The target is a HEPN AbiU2-like domain-containing protein from Paracoccaceae: MNEVEFDALITELRNEADEAAWHIGFMKVAIGQNEMIADRLNGSYSGYAGLVARSAVKAAVILYCARAWDKARNSVSLRRAFDELPALDDLNARRSEQLATLGIEFDEATLAGRHANLLEEYGVAEASPEHHHIRLLRTEYFAHRVIESDDRKKLAKAGVDVDPATYDGLLRLAVTTVSLVGEFGYLWDRLSNPYPDRIAYAERCCSEFWRNVPVLRDVEEWKSL

The starting design is a 63-residue minibinder with three helices: MTKKEKKEKIISKLTSMVKSGEITIDRAVQLFKLYLSVIMKAPYEEVMKLGKEFKKFLKEEMK

The two are predicted to dock like this:
């Protein structure tokens, strides 16, 4: 893959991660603050709207992870970014030339450290049970009315539980996934990884929303407005 | 030098290099983003915003 093609891959990975980070932050709040949300909003119009919104966000996160971990040779995926990432010596040479043009001293140790950390984190995530079960989570979520499916049976055979605790695993994978995109980007163009901060910001936004959304529980009272 | 003055100087330098044909528009935008990140320690969102604005500026200058 040439420089132009790899730059396009990183750009598309970032475009998808930019959007996913918001859904991940929303999902973290939906899971982590579920009791508060339920206590405040169950039986209200805002509670019903909240159920729809939380379901849609979970679907978006599942689909994002499925695309990001797609193994198809020509996909916009972490696998393709990993396979096509230039060697460290080439990354160093590229960065050295860029910084020399700007008159800036280059510290190769920083890039080498980030490169080693990325390869390790990618390897751990790629081998994880959460990654292995992405397509089963996708099938389970979209097969909402089916009591049993082939994917569900395969999960049971593998000892994977498809209950709410499985969504904690999905969330951990999703956070790692956008972080990996940010680290591939850092190696390529030296831009800081924005996704931890963006997720934290999204969490604050969503928590504020749930804590302050108006509550109307009486359907007859609503009709009189 | 203020951050505004540093930004204006690097914009002027890179614009001059584009106009002379020493570097392409895309290369100049890459270098601008790198300068913002390394020297000015600008946050990611600011780097991306200013990079897009600089690209638009260079396209107009080269018409």
């Amino acid at each position: 893959m040439n420089e132009v093609e790899f730059d396009a891959l990183i750009t598309e990975l970032r475009n998808e991660a930019d959007e996913a980070a918001w859904h991940i932050g929303f999902m973290k709040v939906a899971i982590g603050q579920n009791e508060m949300i339920a206590d405040r909003l169950n039986g209200s119009y805002s509670g019903y709207a909240g159920l729809v919104a939380r379901s849609a966000v979970k679907a978006a996160v599942i689909l994002y992870c499925a695309r990001a971990w797609d193994k198809a040779r020509n996909s916009v995926s972490l696998r393709r970014a990993f396979d096509e990432l230039p060697a460290l010596d080439d990354l160093n040479a590229r960065r050295s030339e860029q910084l020399a043009t700007l008159g800036i001293e280059f510290d190769e140790a920083t890039l080498a450290g980030r490169h080693a950390n990325l390869l390790e984190e990618y390897g751990v995530a790629e081998a994880s049970p959460e990654h292995h079960h992405i397509r089963l989570l996708r099938t389970e979520y979209f097969a909402h009315r089916v009591i049993e499916s082939d994917d569900r049976k395969k999960l049971a055979k593998a000892g994977v539980d498809v209950d709410p605790a499985t969504y904690d695993g999905l969330l951990r994978l999703a956070v790692t996934t956008v972080s990996l995109v940010g680290e591939f980007g850092y190696l390529w163009d030296r831009l800081s990884n924005p996704y931890p901060d963006r997720i934290a910001y999204a969490e604050r936004c969503c928590s504020e929303f749930w804590r302050n959304v108006p509550v109307l529980r009486d359907v007859e009272e609503w009709k009189s407005l | 030098m203020t951050k505004k003055e540093k930004k204006e100087k690097i914009i002027s330098k890179l614009t001059s290099m584009v106009k002379s044909g020493e570097i392409t528009i895309d290369r100049a935008v890459q270098l601008f983003k790198l300068y913002l990140s390394v020297i000015m320690k600008a946050p990611y969102e600011e780097v991306m915003k200013l990079g897009k604005e600089f690209k638009k500026f260079l396209k107009e200058e080269m018409k």

The site has two main parts. One runs from the target's Arg95 to Ile104 and offers the hydrophobic side chains of Leu99, Leu102 and Ile104 among polar neighbours. The other is a target loop carrying Arg190 and Leu191, with Arg14, Pro194 and Arg198 nearby. The binder's helix 1 meets the first part, helix 3 meets the second, and helix 2 spans both.

Every structure and binding outcome here is computed rather than measured. Each mutant is made from, and compared with, the best design so far, which we call the template.

## Mutant 1: I10V/E45L

I10V/E45L is a large predicted loss. In the template, the binder's Ile10 on helix 1 rests against the target's Leu102, and its Glu45 on helix 3 forms a salt bridge with target Arg198. Valine shortens the first side chain, while leucine removes the charge of the second. The mutant cannot be placed reliably on the target, and either substitution could be responsible.

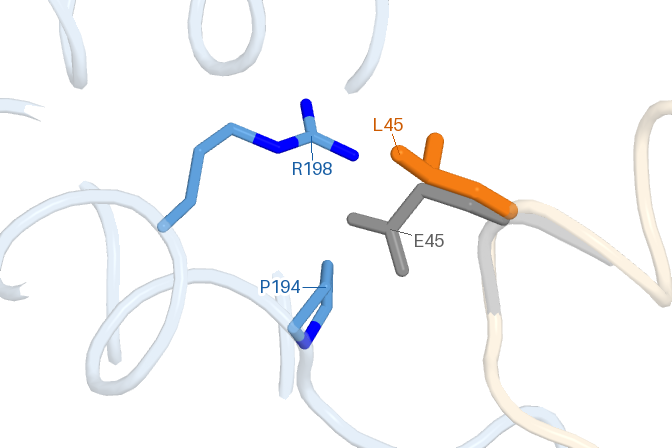
E45L overlaid on the template's pose, with the old side chain in gray, the new one in orange, and the target's Pro194 and Arg198 in blue. The close-ups each come from a single predicted structure, whose polar contacts are dashed; the text counts only contacts that most of the models share.

## Mutant 2: R27D/S37K

R27D/S37K scores far below the template. Both positions lie on binder helix 2, where Arg27 pairs with the target's Glu97 and Ser37 hydrogen-bonds to the backbone of target Arg190. Aspartate would set acid against acid, and lysine is probably too long to reproduce serine's close backbone contact. No convincing complex emerges.

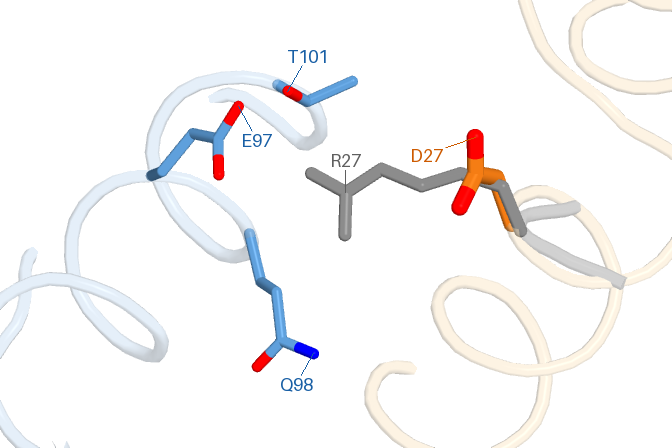
R27D overlaid on the template's pose, with the target's Glu97, Gln98 and Thr101.

## Mutant 3: R27H/S37Q

With R27H/S37Q, the design is expected to be a much weaker binder. These are milder changes at the same positions, yet the docking is again uncertain. Histidine is mostly neutral, making it a poor salt-bridge partner for target Glu97. Glutamine can form hydrogen bonds, but may not fit where serine meets the target loop.

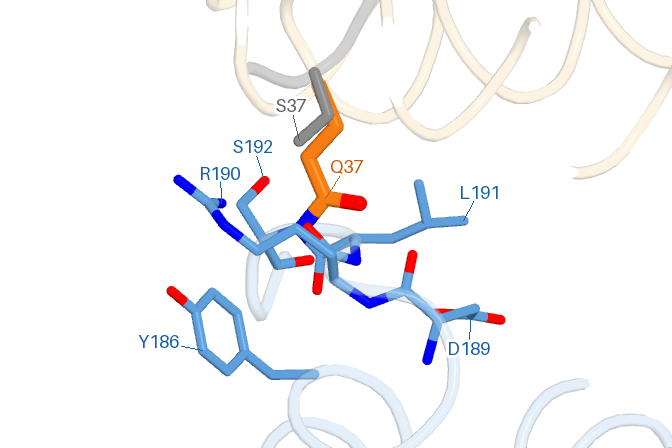
S37Q overlaid on the template's pose, with the target's Tyr186 and Asp189 through Ser192.

## Mutant 4: L31Y/S37R

L31Y/S37R is predicted to be very harmful. The binder's Leu31, on helix 2, normally nestles against target Gln98, Thr101 and Leu102. Tyrosine adds a bulky ring there, while arginine replaces the small Ser37 with a positive charge beside target Arg190. Crowding and repulsion are both plausible, though there is no dependable pose to check them against.

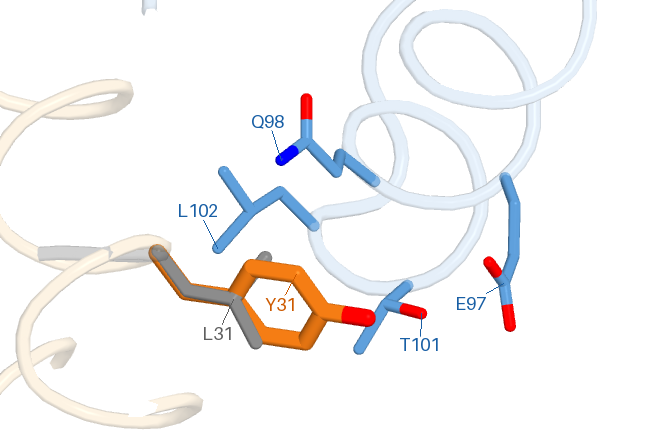
L31Y overlaid on the template's pose, with the target's Glu97, Gln98, Thr101 and Leu102.

## Mutant 5: R27E/S37K

By the model, R27E/S37K is far less likely to bind. Glutamate reaches further than the aspartate tried earlier, but presents the same negative charge to target Glu97. Lysine again removes the binder hydroxyl at position 37, and the placement is unreliable. Every Ser37 substitution so far has come with another change, so its own cost is unknown.

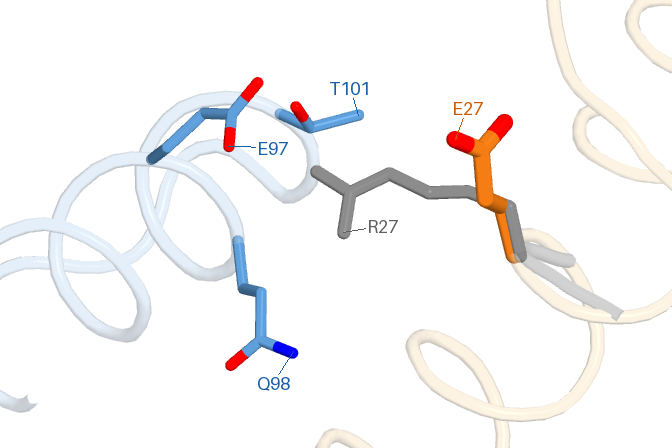
R27E overlaid on the template's pose, with the target's Glu97, Gln98 and Thr101.

## Mutant 6: M17Y

M17Y alone brings a large predicted loss. The binder's Met17, on helix 1, only grazes target Thr101, yet with tyrosine the complex becomes poorly defined. So light a contact does not explain the result. Perhaps a rigid ring cannot settle into space that suits flexible methionine.

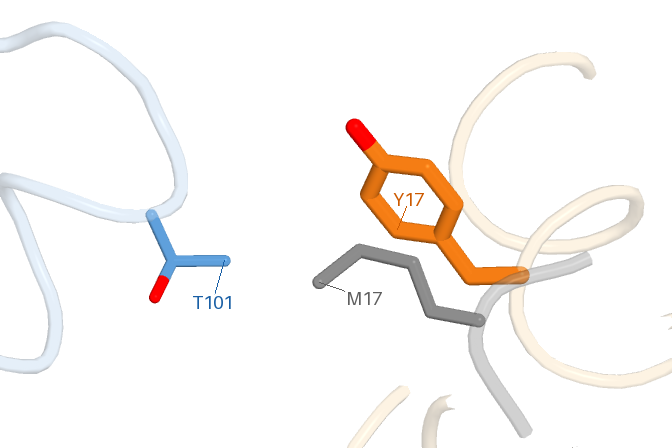
M17Y beside the target's Thr101.

## Mutant 7: R27F/L31Y

R27F/L31Y scores below the template. The binder adopts a different pose, and these positions leave their partners around target Glu97 and Leu102. Its Phe27 now lies against target Ser44, Tyr45 and Tyr48. Its Tyr31 hydrogen-bonds to the target's Asn42 and Gly43 backbone, and also contacts Gly47, Tyr48 and Leu51 there. The aromatic pair seems to favor another patch, without making up for what is lost.

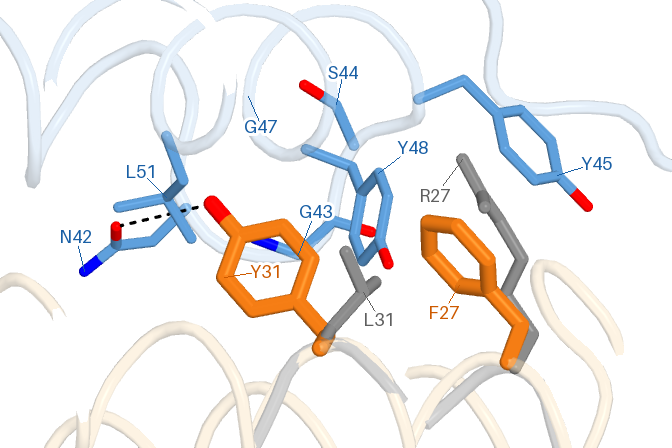
R27F/L31Y with the old binder overlaid on the new pose, among target residues including Asn42, Tyr45, Tyr48 and Leu51.

## Mutant 8: S12A

S12A is predicted to be harmless, scoring about level with the template. Neither serine nor alanine at this helix 1 position keeps a contact with the target, which probably explains the indifference. The substitution is not kept, and the starting design remains the template.

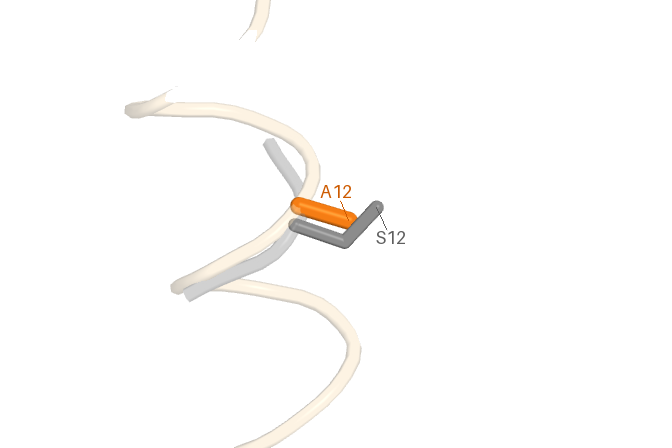
S12A, with no target residue close enough to draw.

## Mutant 9: V47F

The V47F mutant is expected to be a weaker binder. Val47, on binder helix 3, makes a hydrophobic contact with target Leu191. Phenylalanine is also hydrophobic but much larger, and with it the binder has no clear placement. The available space may simply be too small for a ring.

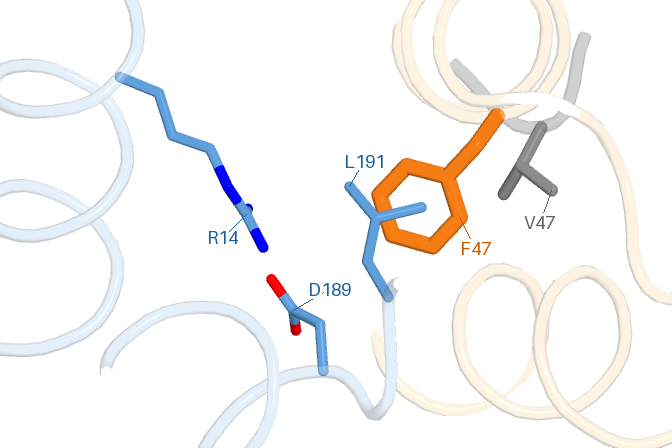
V47F with the target's Arg14, Asp189 and Leu191.

## Mutant 10: I39A/A42L

I39A/A42L is a predicted gain and becomes the template. On binder helix 2, Ile39 leans on target Ile104, which the smaller alanine only brushes. The binder's Val38 now picks up Ile104, and its Arg27 gains a salt bridge with target Glu3. Binder position 42, in a loop, has no lasting target contact before or after. Trimming Ile39 may let the helix settle differently, but the leucine could also contribute.

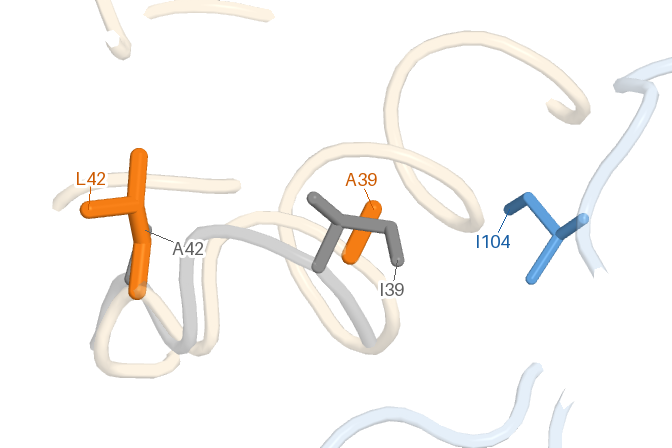
I39A/A42L with the target's Ile104.

## Mutant 11: I10R/R27L

I10R/R27L falls far below the new template. Arginine puts a charge where the binder's Ile10 meets the greasy side chain of target Leu102, and leucine removes the charge that pairs binder position 27 with target Glu3. Each looks like a chemical mismatch, and the model finds no trustworthy arrangement.

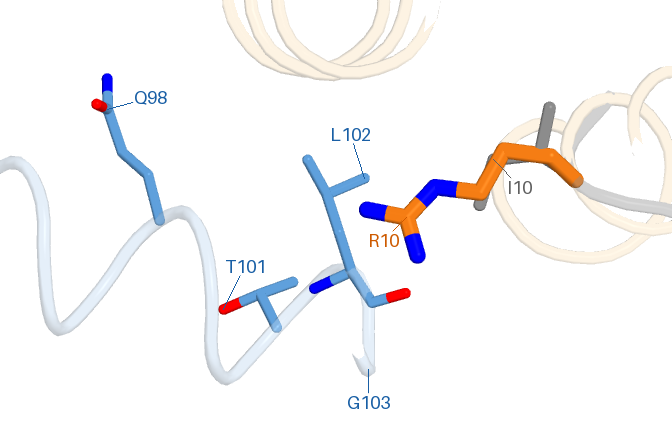
I10R overlaid on the template's pose, with the target's Gln98, Thr101, Leu102 and Gly103.

## Mutant 12: M17L/K33E

The model rates M17L/K33E much less likely to bind. In this template, the binder's Met17 sits against target Thr101, while its Lys33 on helix 2 lightly touches target Leu191. Leucine is shorter than methionine and branched, and glutamate reverses the charge and offers less hydrocarbon than lysine. Either could account for the loss of a well-defined complex.

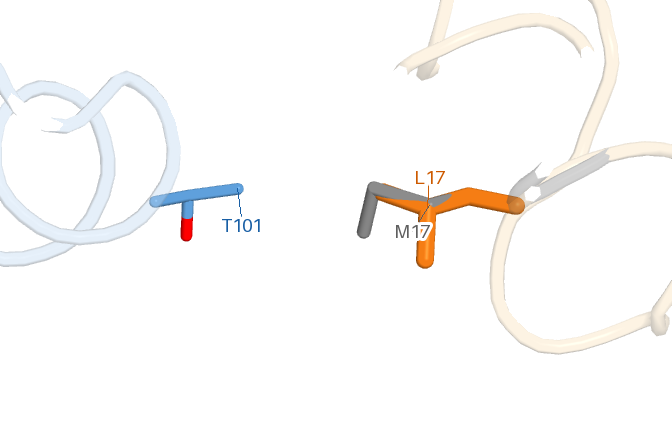
M17L overlaid on the template's pose, with the target's Thr101.

## Mutant 13: I10G

I10G is predicted to be severely harmful. Glycine deletes the binder side chain that meets target Leu102, and its flexibility tends to destabilize helices. The docking becomes uncertain. This time position 10 changes alone, supporting the idea that isoleucine matters for the contact, for holding helix 1 in shape, or for both.

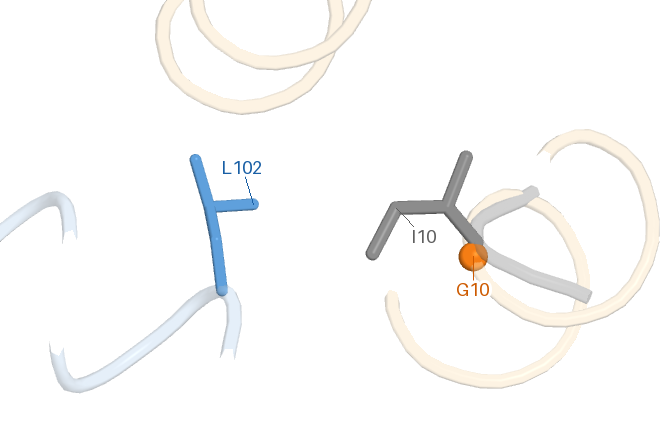
I10G overlaid on the template's pose, with the target's Leu102.

## Mutant 14: M17V/L34I

M17V/L34I gives a large predicted loss. The binder's Leu34 sits at the heart of the interface on helix 2, surrounded by target Arg95, Gln98, Leu99, Leu102 and Arg190. Isoleucine keeps its size but changes its shape, while valine at binder position 17 has less reach toward target Thr101. Both newcomers branch close to the backbone, which suits helices less well and may explain why no reliable pose appears.

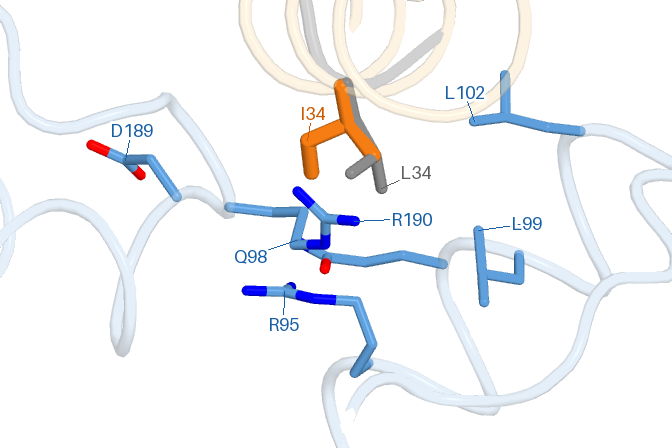
L34I overlaid on the template's pose, with target residues including Arg95, Gln98, Leu99, Leu102 and Arg190.

## Mutant 15: K7R/E45D

K7R/E45D is expected to make a stronger binder, and both substitutions join the template. The binder's Asp45 keeps the salt bridge that glutamate makes with target Arg198. Position 7 on helix 1 stays positive and still has no consistent target contact. A shorter acid may hold the bridge with less loss of flexibility, but the contacts do not show which change helps.

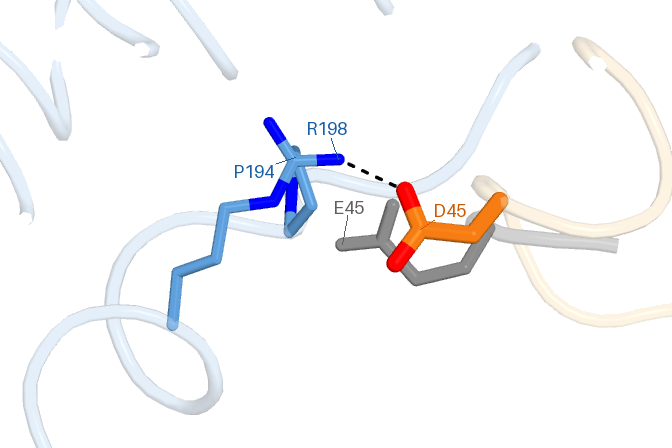
E45D with the target's Pro194 and Arg198.

## Mutant 16: Q30N

Q30N is a predicted loss. Gln30, on binder helix 2, hydrogen-bonds to target Gln98 in the template, whereas asparagine holds no stable contact with the target. The amide group is the same but its tether is one carbon shorter, so it probably falls out of reach.

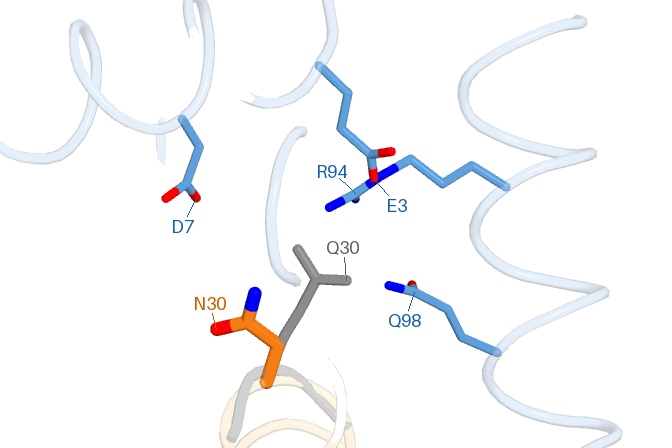
Q30N with the target's Glu3, Asp7, Arg94 and Gln98.

## Mutant 17: P43N

P43N scores above the template and is carried forward. The binder's Pro43, in the loop before helix 3, makes no persistent target contact, while asparagine just reaches target Ser192. That touch seems too slight to be the whole explanation. Freeing the backbone from proline's ring may also help the loop adjust to the target.

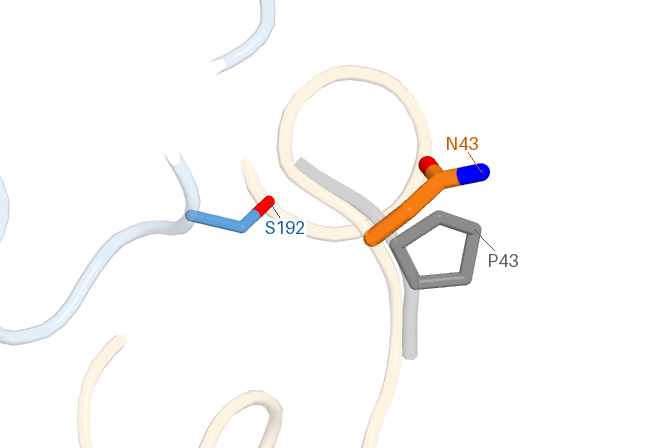
P43N beside the target's Ser192.

## Mutant 18: M40E/M62L

M40E/M62L is predicted to be helpful and is kept. Neither binder position, 40 on helix 2 or 62 on helix 3, steadily touches the target before or after. Elsewhere, the binder's Lys33 settles against target Leu191. The benefit may be indirect, through overall charge or helix packing, and cannot be assigned to either substitution.

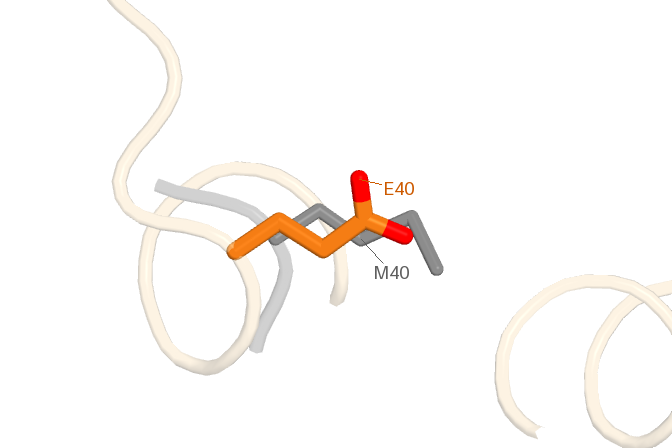
M40E, with no target residue close enough to draw.

## What the target wants

The best design is mutant 18, which carries K7R/I39A/M40E/A42L/P43N/E45D/M62L and scores far above the start, with a confidently predicted interface.

Its sequence is: MTKKEKREKIISKLTSMVKSGEITIDRAVQLFKLYLSVAEKLNYDEVMKLGKEFKKFLKEELK

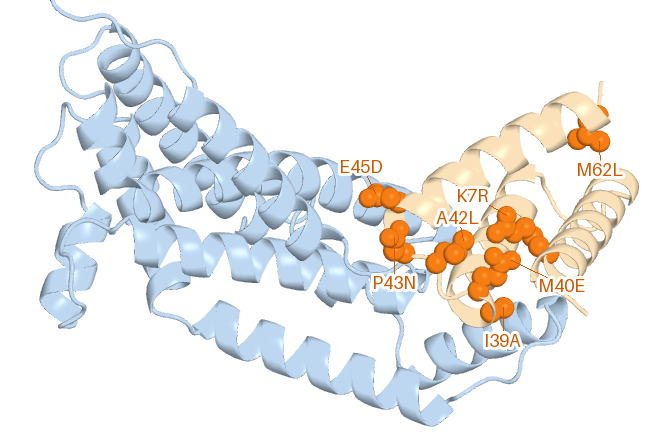
The whole final complex, with the target in pale blue, the binder in pale orange, and side chains that differ from the start as orange spheres.

The predictions favor a closely fitted hydrophobic face centred on the binder's Leu34. Around it, binder Ile10 and Tyr35 cover target Leu102, while binder Met17, Leu31 and Val38 meet target Thr101, Gln98 and Ile104, respectively. Position 10 appears to need a substantial aliphatic side chain, and position 17 a slender, flexible one.

At the target loop, the favored design keeps the small, polar Ser37 of the binder hydrogen-bonded to target Arg190. The binder's Lys33, Tyr44 and Val47 gather around target Leu191, and that tyrosine also contacts target Arg14 and Pro194 and uses its backbone to hydrogen-bond to target Ser192. An acid at binder position 45 pairs with target Arg198.

The clearest things to avoid in the binder, by the model, are glycine at 10, tyrosine at 17, asparagine at 30 and phenylalanine at 47. Enlarging Ser37 or replacing Arg27 also goes with predicted losses, though only paired substitutions test them, and Arg27 is not among the final contacts. The predicted gains all come from preserving the central face and the acid at 45 while adjusting residues at the rim of the interface or away from it.